Interviewer: The binder covers a patch of helix, strand and loop on a bacterial SnoaL-like domain-containing protein.

The target is: MEWQDLEAIKRLKYKYQRCLDTKQWDDLRECFTEDAKAAYSGGKFSFESRDAIMQFLQGAMGADTFHSCHAVSQPEIDLVDERTARGRWCLQDTVIDTGFDMMIHGAAFYEDEYRKGDDGVWRISKTGYVRTYEQMFPRKSIEGMTITESRWKK

The starting minibinder is: MGKYTPDEQRAIFFALSYAVNEARKNGVSFDKAKEALDKNSDKIASMTAEEIYKLVEEIIEEIKQ

Backbone model:
């Protein structure tokens, strides 16, 4: 029972990152509680509802020029009670936008909260991360660097 | 020696990302939107997400005209 909850929370976090990186917005929306809170970019962009979070993510990451991989590892998950949990995760991410020639590579640690709904499903009720480092650079500064395959652009 | 703090650069980056998205949706040139955003970089640097949505949407709508 406790092990099932821990495993479900891990799958939730993996689903969140996969849906984000593959632009599966309807499935991503289902990862959040309706009242979810998020703090992105170290808190510069903070939101107090699922609708606000989804608007931001789709606006920031929805274009066919935007490419990302958010790899998470090293989970520390604590079950606070039957319906509440907290998690810490290491993030290593790469973000590329070919629309304005930018690449970001960095690392961060998430501080998440999760809630189990009346339907028995764990969702993210709070998420946010603080960078340990971040590198932004134009991709044209690297000779020969090209995107040879993109999932969204022909 | 960056002109902008990390938070300010994030706001400018978000505005650019959102503008690419909105230009694609509306069938307009991102280059024109970028020119308008570049002229407003100092202002954008201190904007909230909501303010950035409004600014980009106004720029895109003007380009459509």
């Amino acid at each position: 029972m406790e092990w099932q909850d821990l495993e479900a929370i891990k799958r939730l976090k993996y689903k969140y990152q996969r849906c984000l990186d593959t632009k599966q917005w309807d499935d991503l929306r289902e990862c959040f509680t309706e009242d979810a809170k998020a703090a992105y970019s170290g808190g510069k962009f903070s939101f107090e509802s699922r609708d606000a979070i989804m608007q931001f993510l789709q606006g920031a990451m929805g274009a066919d020029t935007f490419h990302s991989c958010h790899a998470v590892s090293q989970p520390e998950i604590d079950l606070v009670d039957e319906r509440t949990a907290r998690g810490r995760w290491c993030l290593q991410d790469t973000v590329i936008d070919t629309g304005f020639d930018m690449m970001i590579h960095g690392a961060a640690f998430y501080e998440d909260e999760y809630r189990k709904g009346d339907d028995g499903v764990w969702r993210i009720s709070k998420t946010g991360y603080v960078r340990t480092y971040e590198q932004m650079f134009p991709r044209k500064s690297i000779e020969g660097m090209t995107i040879t395959e993109s999932r969204w652009k022909k | 020696m960056g002109k902008y703090t990390p938070d300010e650069q994030r706001a400018i980056f978000f505005a650019l990302s959102y503008a690419v998205n909105e230009a694609r949706k509306n069938g307009v040139s991102f280059d024109k939107a970028k020119e308008a955003l570049d002229k407003n970089s100092d202002k954008i640097a201190s904007m909230t997400a909501e303010e950035i949505y409004k600014l980009v949407e106004e720029i895109i709508e003007e380009i459509k005209q």

What is that surface like?

Designer: It combines hydrophobic side chains, including Phe45, Phe56 and Phe100, with exposed backbone around Gly59 and charges at Lys44 and Asp64. The binder's first helix makes most of the contacts. All structures and binding changes here are predictions, not measurements.

Interviewer: The first trial makes two replacements in that helix, Asp7→Pro and Leu16→Met.

Designer: The pair ranks higher and becomes the running best. Position 7 still touches target Lys44, and position 16 target Phe100. Proline may suit the start of a helix, but neither replacement can be credited separately.

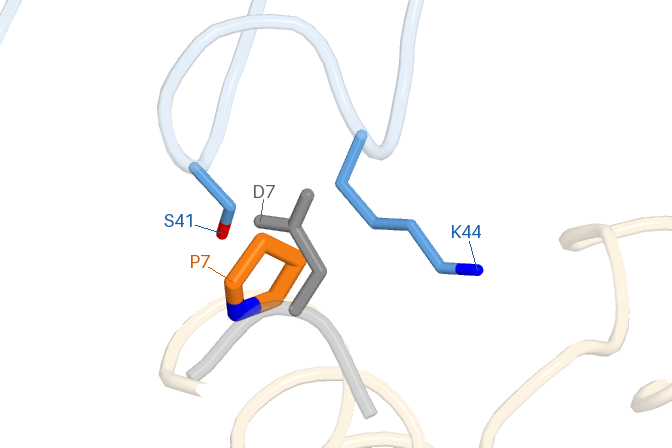
Asp7→Pro beside target Ser41 and Lys44, with the old side chain gray, the new orange and target residues blue. In every panel, a dashed line is a polar contact in that particular model; the text goes by what most predictions agree on, which may be fewer bonds.

Interviewer: What about Ser17→Arg with Ala49→Leu?

Designer: The calculation strongly disfavors them. Arg17 gains a salt bridge to target Asp97 and Leu49 reaches target Phe56, but contacts with target Lys44, Phe45 and Gly99 are lost elsewhere. The larger side chains may crowd the interface.

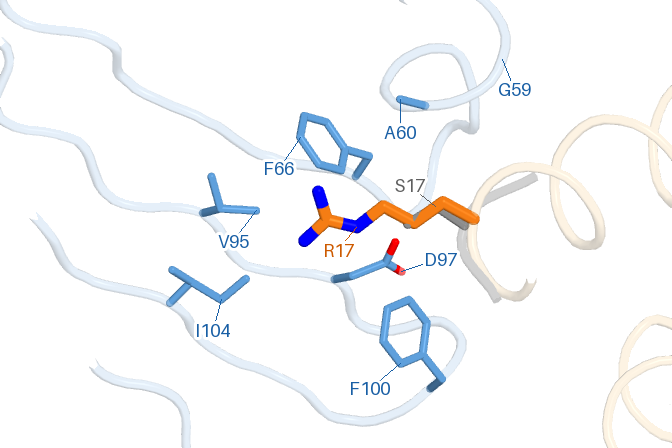
Ser17→Arg with target Ala60, Phe66, Asp97 and Phe100.

Interviewer: And Arg24→Glu with Tyr53→Arg?

Designer: That ranks lower. Glu24 bonds to the backbone of target Asp64, but like charges replace the salt bridge. Arg53 trades tyrosine's hydrogen bond to the target Phe56 backbone for one to Gln55. Either change could cost.

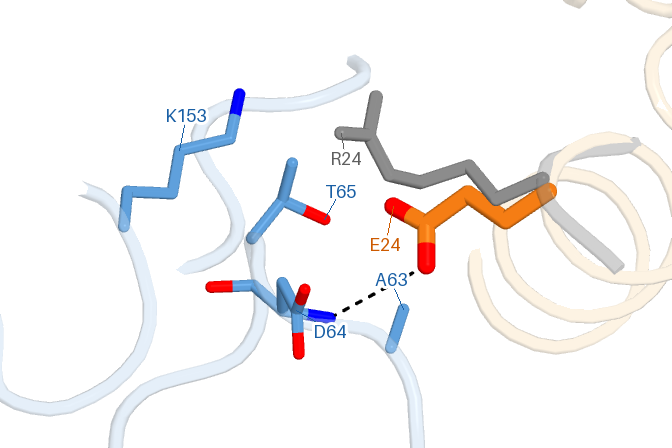
Arg24→Glu near target Ala63, Asp64 and Thr65.

Interviewer: How do Arg24→Asn and Met47→Asn fare?

Designer: They are computed to be highly unfavorable. Arg24 pairs with target Asp64 and Met47's backbone bonds to target Lys44, but the variant has no reliable placement, so its contacts can't be compared.

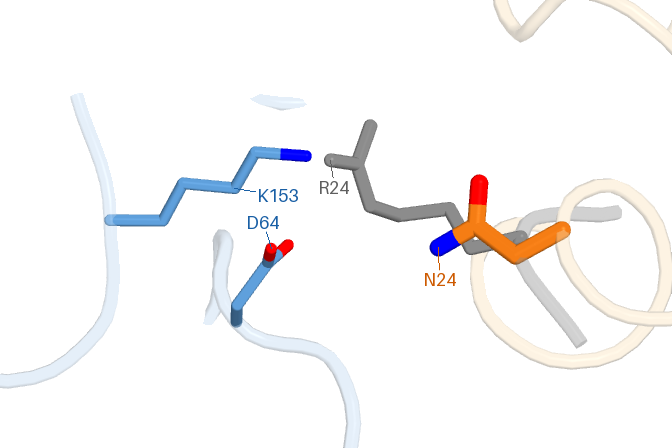
Arg24→Asn, laid onto the earlier design's pose, near target Asp64 and Lys153.

Interviewer: Ala11→Ser, alone?

Designer: The ranking is essentially unchanged, so alanine stays. It only grazes target Lys44 and Phe45, while serine hydrogen-bonds to Lys44. Water may serve that lysine equally well.

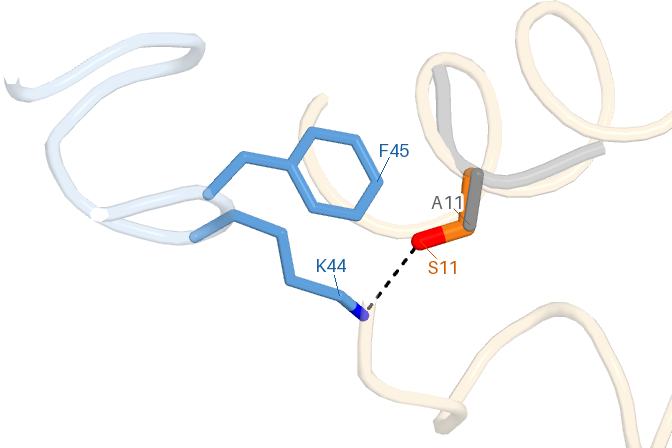
Ala11→Ser beside target Lys44 and Phe45.

Interviewer: Next come Phe13→Leu and Ser17→Lys.

Designer: Together they rank far lower. Phe13 nestles among target Val95, Phe100, Met102, Ile104 and Met136, and leucine keeps only Phe100. Lys17 reaches target Phe66, bringing a charge into hydrophobic surroundings. Both are plausible penalties.

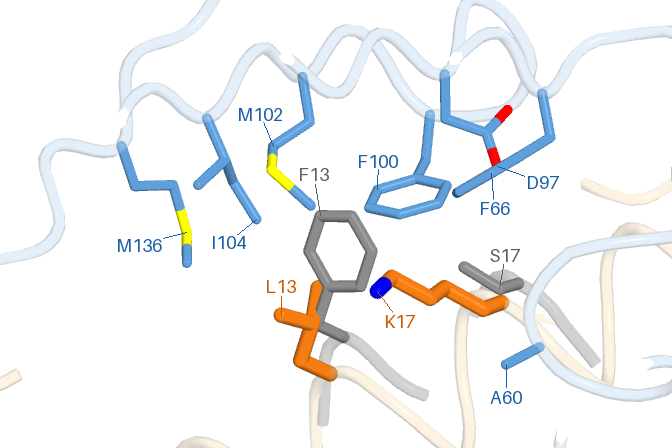
Phe13→Leu and Ser17→Lys among target Ala60, Phe66, Phe100, Met102 and Ile104.

Interviewer: What happens with Arg10→Ala and Met16→Ile?

Designer: This pair is heavily disfavored. The salt bridge from position 10 to target Glu134 goes, as does the nearby like charge with target Arg131. Ile16 still meets target Phe100, but the binder shifts, and its Phe14 leaves target Phe45 and Phe56.

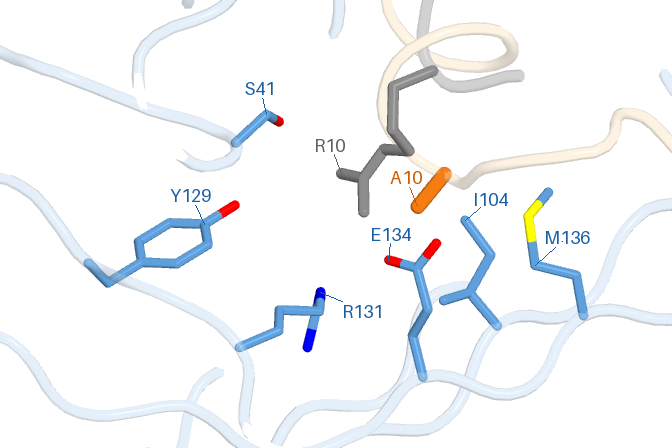
Arg10→Ala near target Ser41, Ile104, Arg131 and Glu134.

Interviewer: And Tyr18→Met?

Designer: It ranks much lower. Both residues lie against target Gly59, but binder Pro7, Val20 and Asn21 lose contacts. Glycine leaves backbone exposed, and a flat ring may rest there better than a flexible chain.

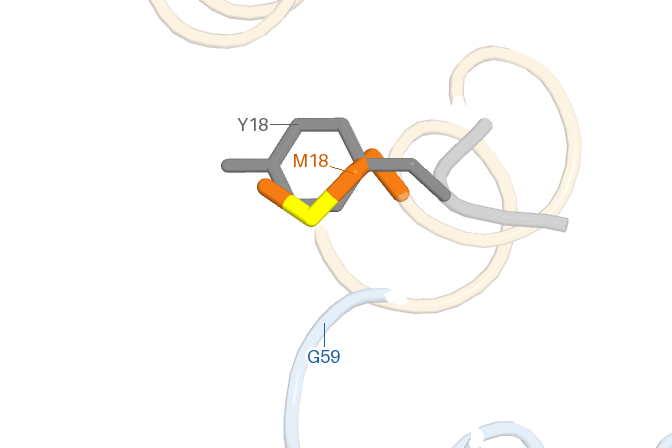
Tyr18→Met against target Gly59.

Interviewer: Suppose Arg10→Ala comes with Ser41→Ala, in the binder's second helix.

Designer: The calculation favors that, and both join the running best. Ala10 gives up target Glu134, escapes target Arg131 and only brushes target Ser41 and Phe45. Binder position 41 has no lasting contact either way, though alanine may steady its helix. Credit can't be divided, but the salt bridge looks dispensable, casting suspicion on Ile16 in the earlier pairing.

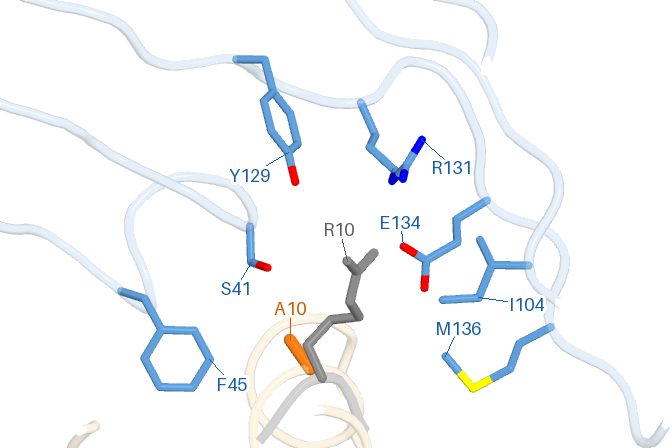
Arg10→Ala with target Ser41, Phe45, Arg131 and Glu134.

Interviewer: What does Arg24→Gln do?

Designer: It is computed to be favorable and is carried forward. In place of the salt bridge, glutamine hydrogen-bonds to both side chain and backbone of target Asp64 and touches Ala63. Binder Asn21 gains a bond to that alanine's backbone. A neutral amide of this length seems to fit the loop.

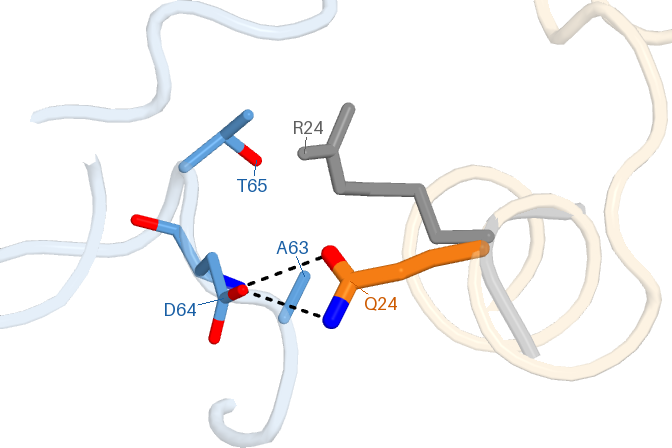
Arg24→Gln beside target Ala63, Asp64 and Thr65.

Interviewer: Then Phe13→Tyr with Gln24→Tyr?

Designer: They rank far below the running best. Tyr13 loses target Val95 and Met136, perhaps because its hydroxyl suits that hydrophobic patch poorly. Tyr24 hardly reaches target Asp64, and binder Ser17 and Asn21 lose bonds to the target backbone.

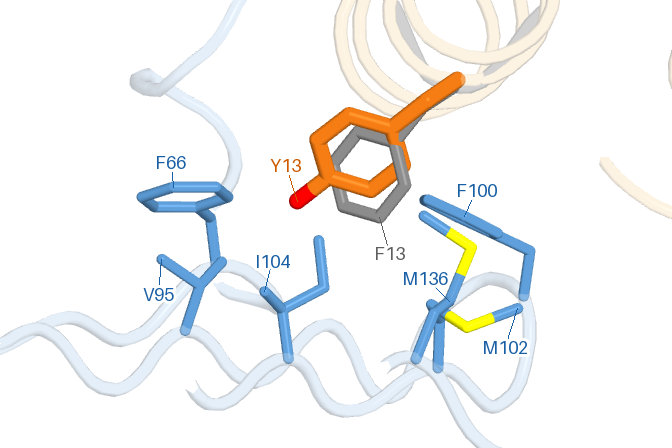
Phe13→Tyr among target Val95, Phe100, Met102, Ile104 and Met136.

Interviewer: How about Phe14→Tyr and Tyr18→Glu?

Designer: They are strongly disfavored, and no trustworthy pose emerges. The original rings cover target Phe45, Phe56, Ala60 and Gly59. Added polarity may be unwelcome there, but no new contacts can confirm it.

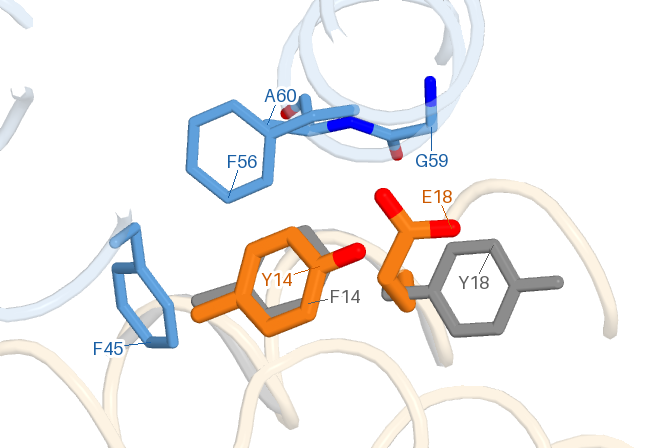
Phe14→Tyr and Tyr18→Glu, laid onto the earlier design's pose, with target Phe45, Phe56, Gly59 and Ala60.

Interviewer: Val20→Thr?

Designer: It ranks about level, and valine remains. Threonine keeps target Thr65 and exchanges Gly99 and Phe100 for Ala63. The similar shape apparently makes a hydroxyl tolerable.

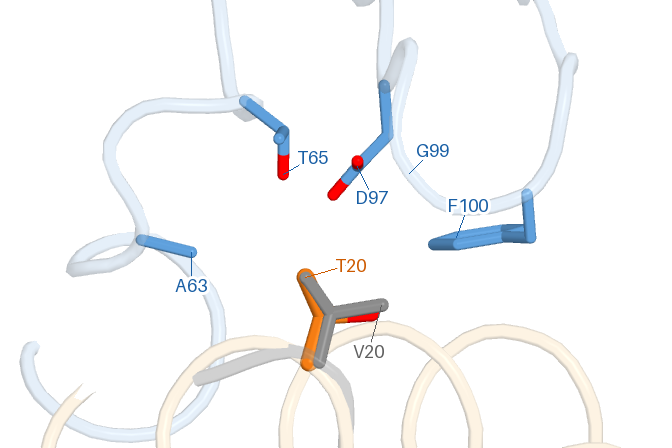
Val20→Thr between target Ala63, Thr65, Gly99 and Phe100.

Interviewer: And Pro7→Asp with Phe14→Val?

Designer: That combination is computed to be unfavorable. Asp7 still touches target Lys44. Val14 keeps target Phe45 and Phe56 but misses Ala60, and binder Asn21 and Tyr53 lose bonds to the target backbone. Valine may underfill the space, though losing proline could also matter.

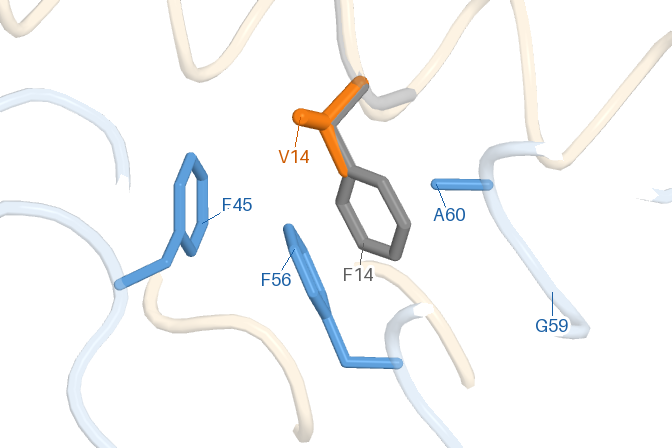
Phe14→Val with target Phe45, Phe56, Gly59 and Ala60.

Interviewer: What of Tyr18→Phe with the binder's Ala45→Ser?

Designer: The ranking falls sharply. Phe18 extends from target Gly59 to Gln55, Phe56 and Ala60, and Ser45 gains a backbone bond to target Lys44. However, binder Phe13 loses target Val95 and Met102, so the new contacts may come at the expense of the overall fit.

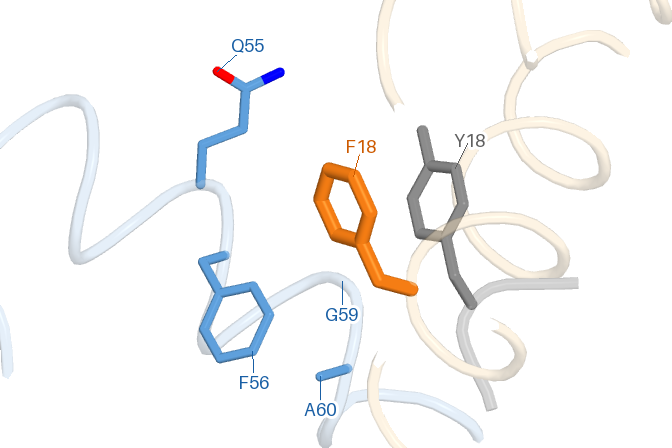
Tyr18→Phe against target Gln55, Phe56, Gly59 and Ala60.

Interviewer: Pro7→Asp with Tyr18→Ile?

Designer: These rank much lower. Asp7 only skims target Lys44, Ile18 scarcely meets target Gly59, and binder Ser17 loses its bond to the target Ala60 backbone. Isoleucine probably can't supply the ring's broad face, though its effect isn't isolated.

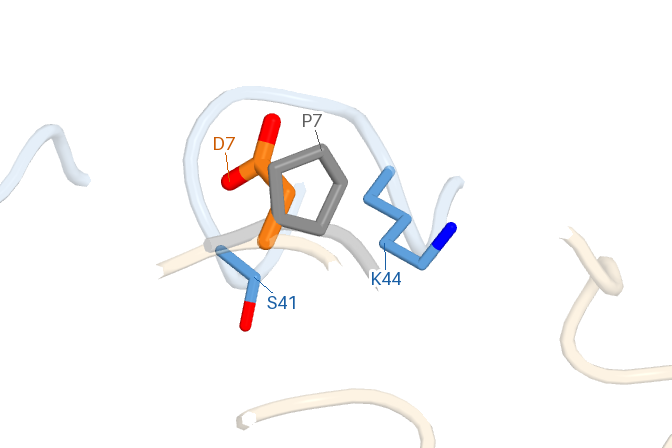
Pro7→Asp near target Ser41 and Lys44.

Interviewer: In the third helix, what about Glu50→Ala and Tyr53→Val?

Designer: The calculation disfavors them. Position 50 has no lasting contact before or after. Val53 gives up tyrosine's contact with target Gln55 and its bond to the Phe56 backbone, and binder Ile52 leaves target Phe45. Lost reach is a plausible cause.

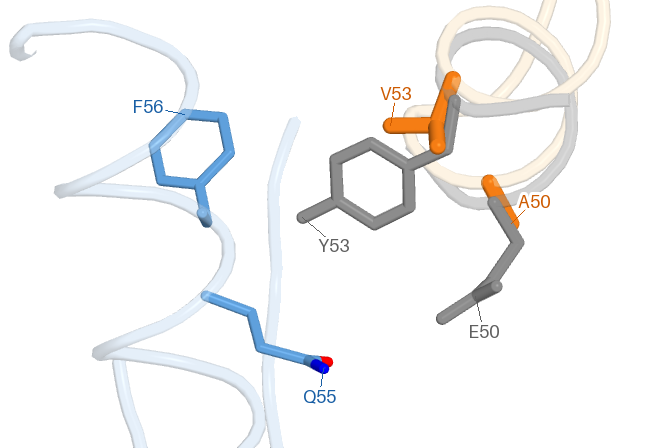
Tyr53→Val and Glu50→Ala with target Gln55 and Phe56.

Interviewer: And Met16→Ala?

Designer: The calculation is about indifferent, so methionine stays. Alanine still touches target Phe100, suggesting that a long side chain adds little here.

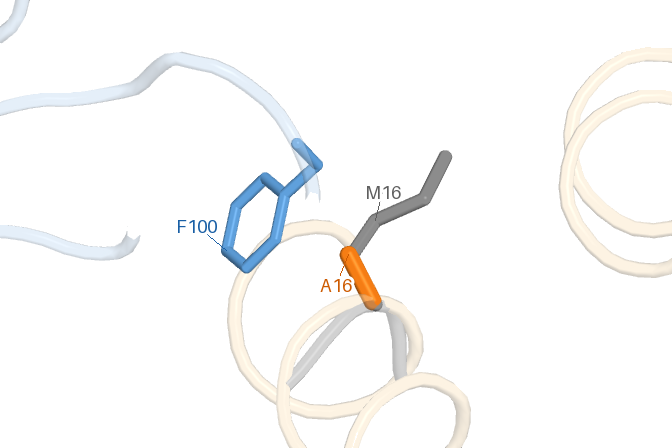
Met16→Ala beside target Phe100.

Interviewer: Which design is best overall?

Designer: The one carrying Asp7→Pro, Arg10→Ala, Leu16→Met, Arg24→Gln and Ser41→Ala. It ranks far above the start, with a confidently predicted interface.

Its sequence is: MGKYTPPEQAAIFFAMSYAVNEAQKNGVSFDKAKEALDKNADKIASMTAEEIYKLVEEIIEEIKQ

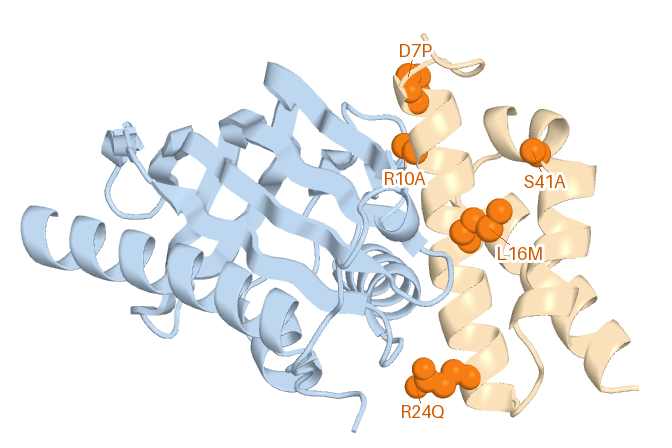
The final complex, target pale blue and binder pale orange, with side chains that differ from the start as orange spheres.

Interviewer: So what does this target want from a binder?

Designer: The predictions favor a first helix with binder Phe13 in the hydrophobic patch around target Phe100, Phe14 against target Phe45 and Phe56, and Tyr18 over target Gly59. Along the target's stretch from Gln58 to Asp64, they favor neutral hydrogen-bonding groups: binder Ser17, Asn21 and Gln24. Binder Ala49 and Tyr53 support the interface from the third helix. Binder positions 11, 16 and 20 each tolerate a small alternative, and the salt bridges at 10 and 24 appear unnecessary.

They argue against replacing Tyr18 and, on evidence from paired replacements, against long charged residues at 17, isoleucine at 16, and shrinking or adding hydroxyls to the rings at 13 and 14. An added contact is not enough if the existing fit suffers.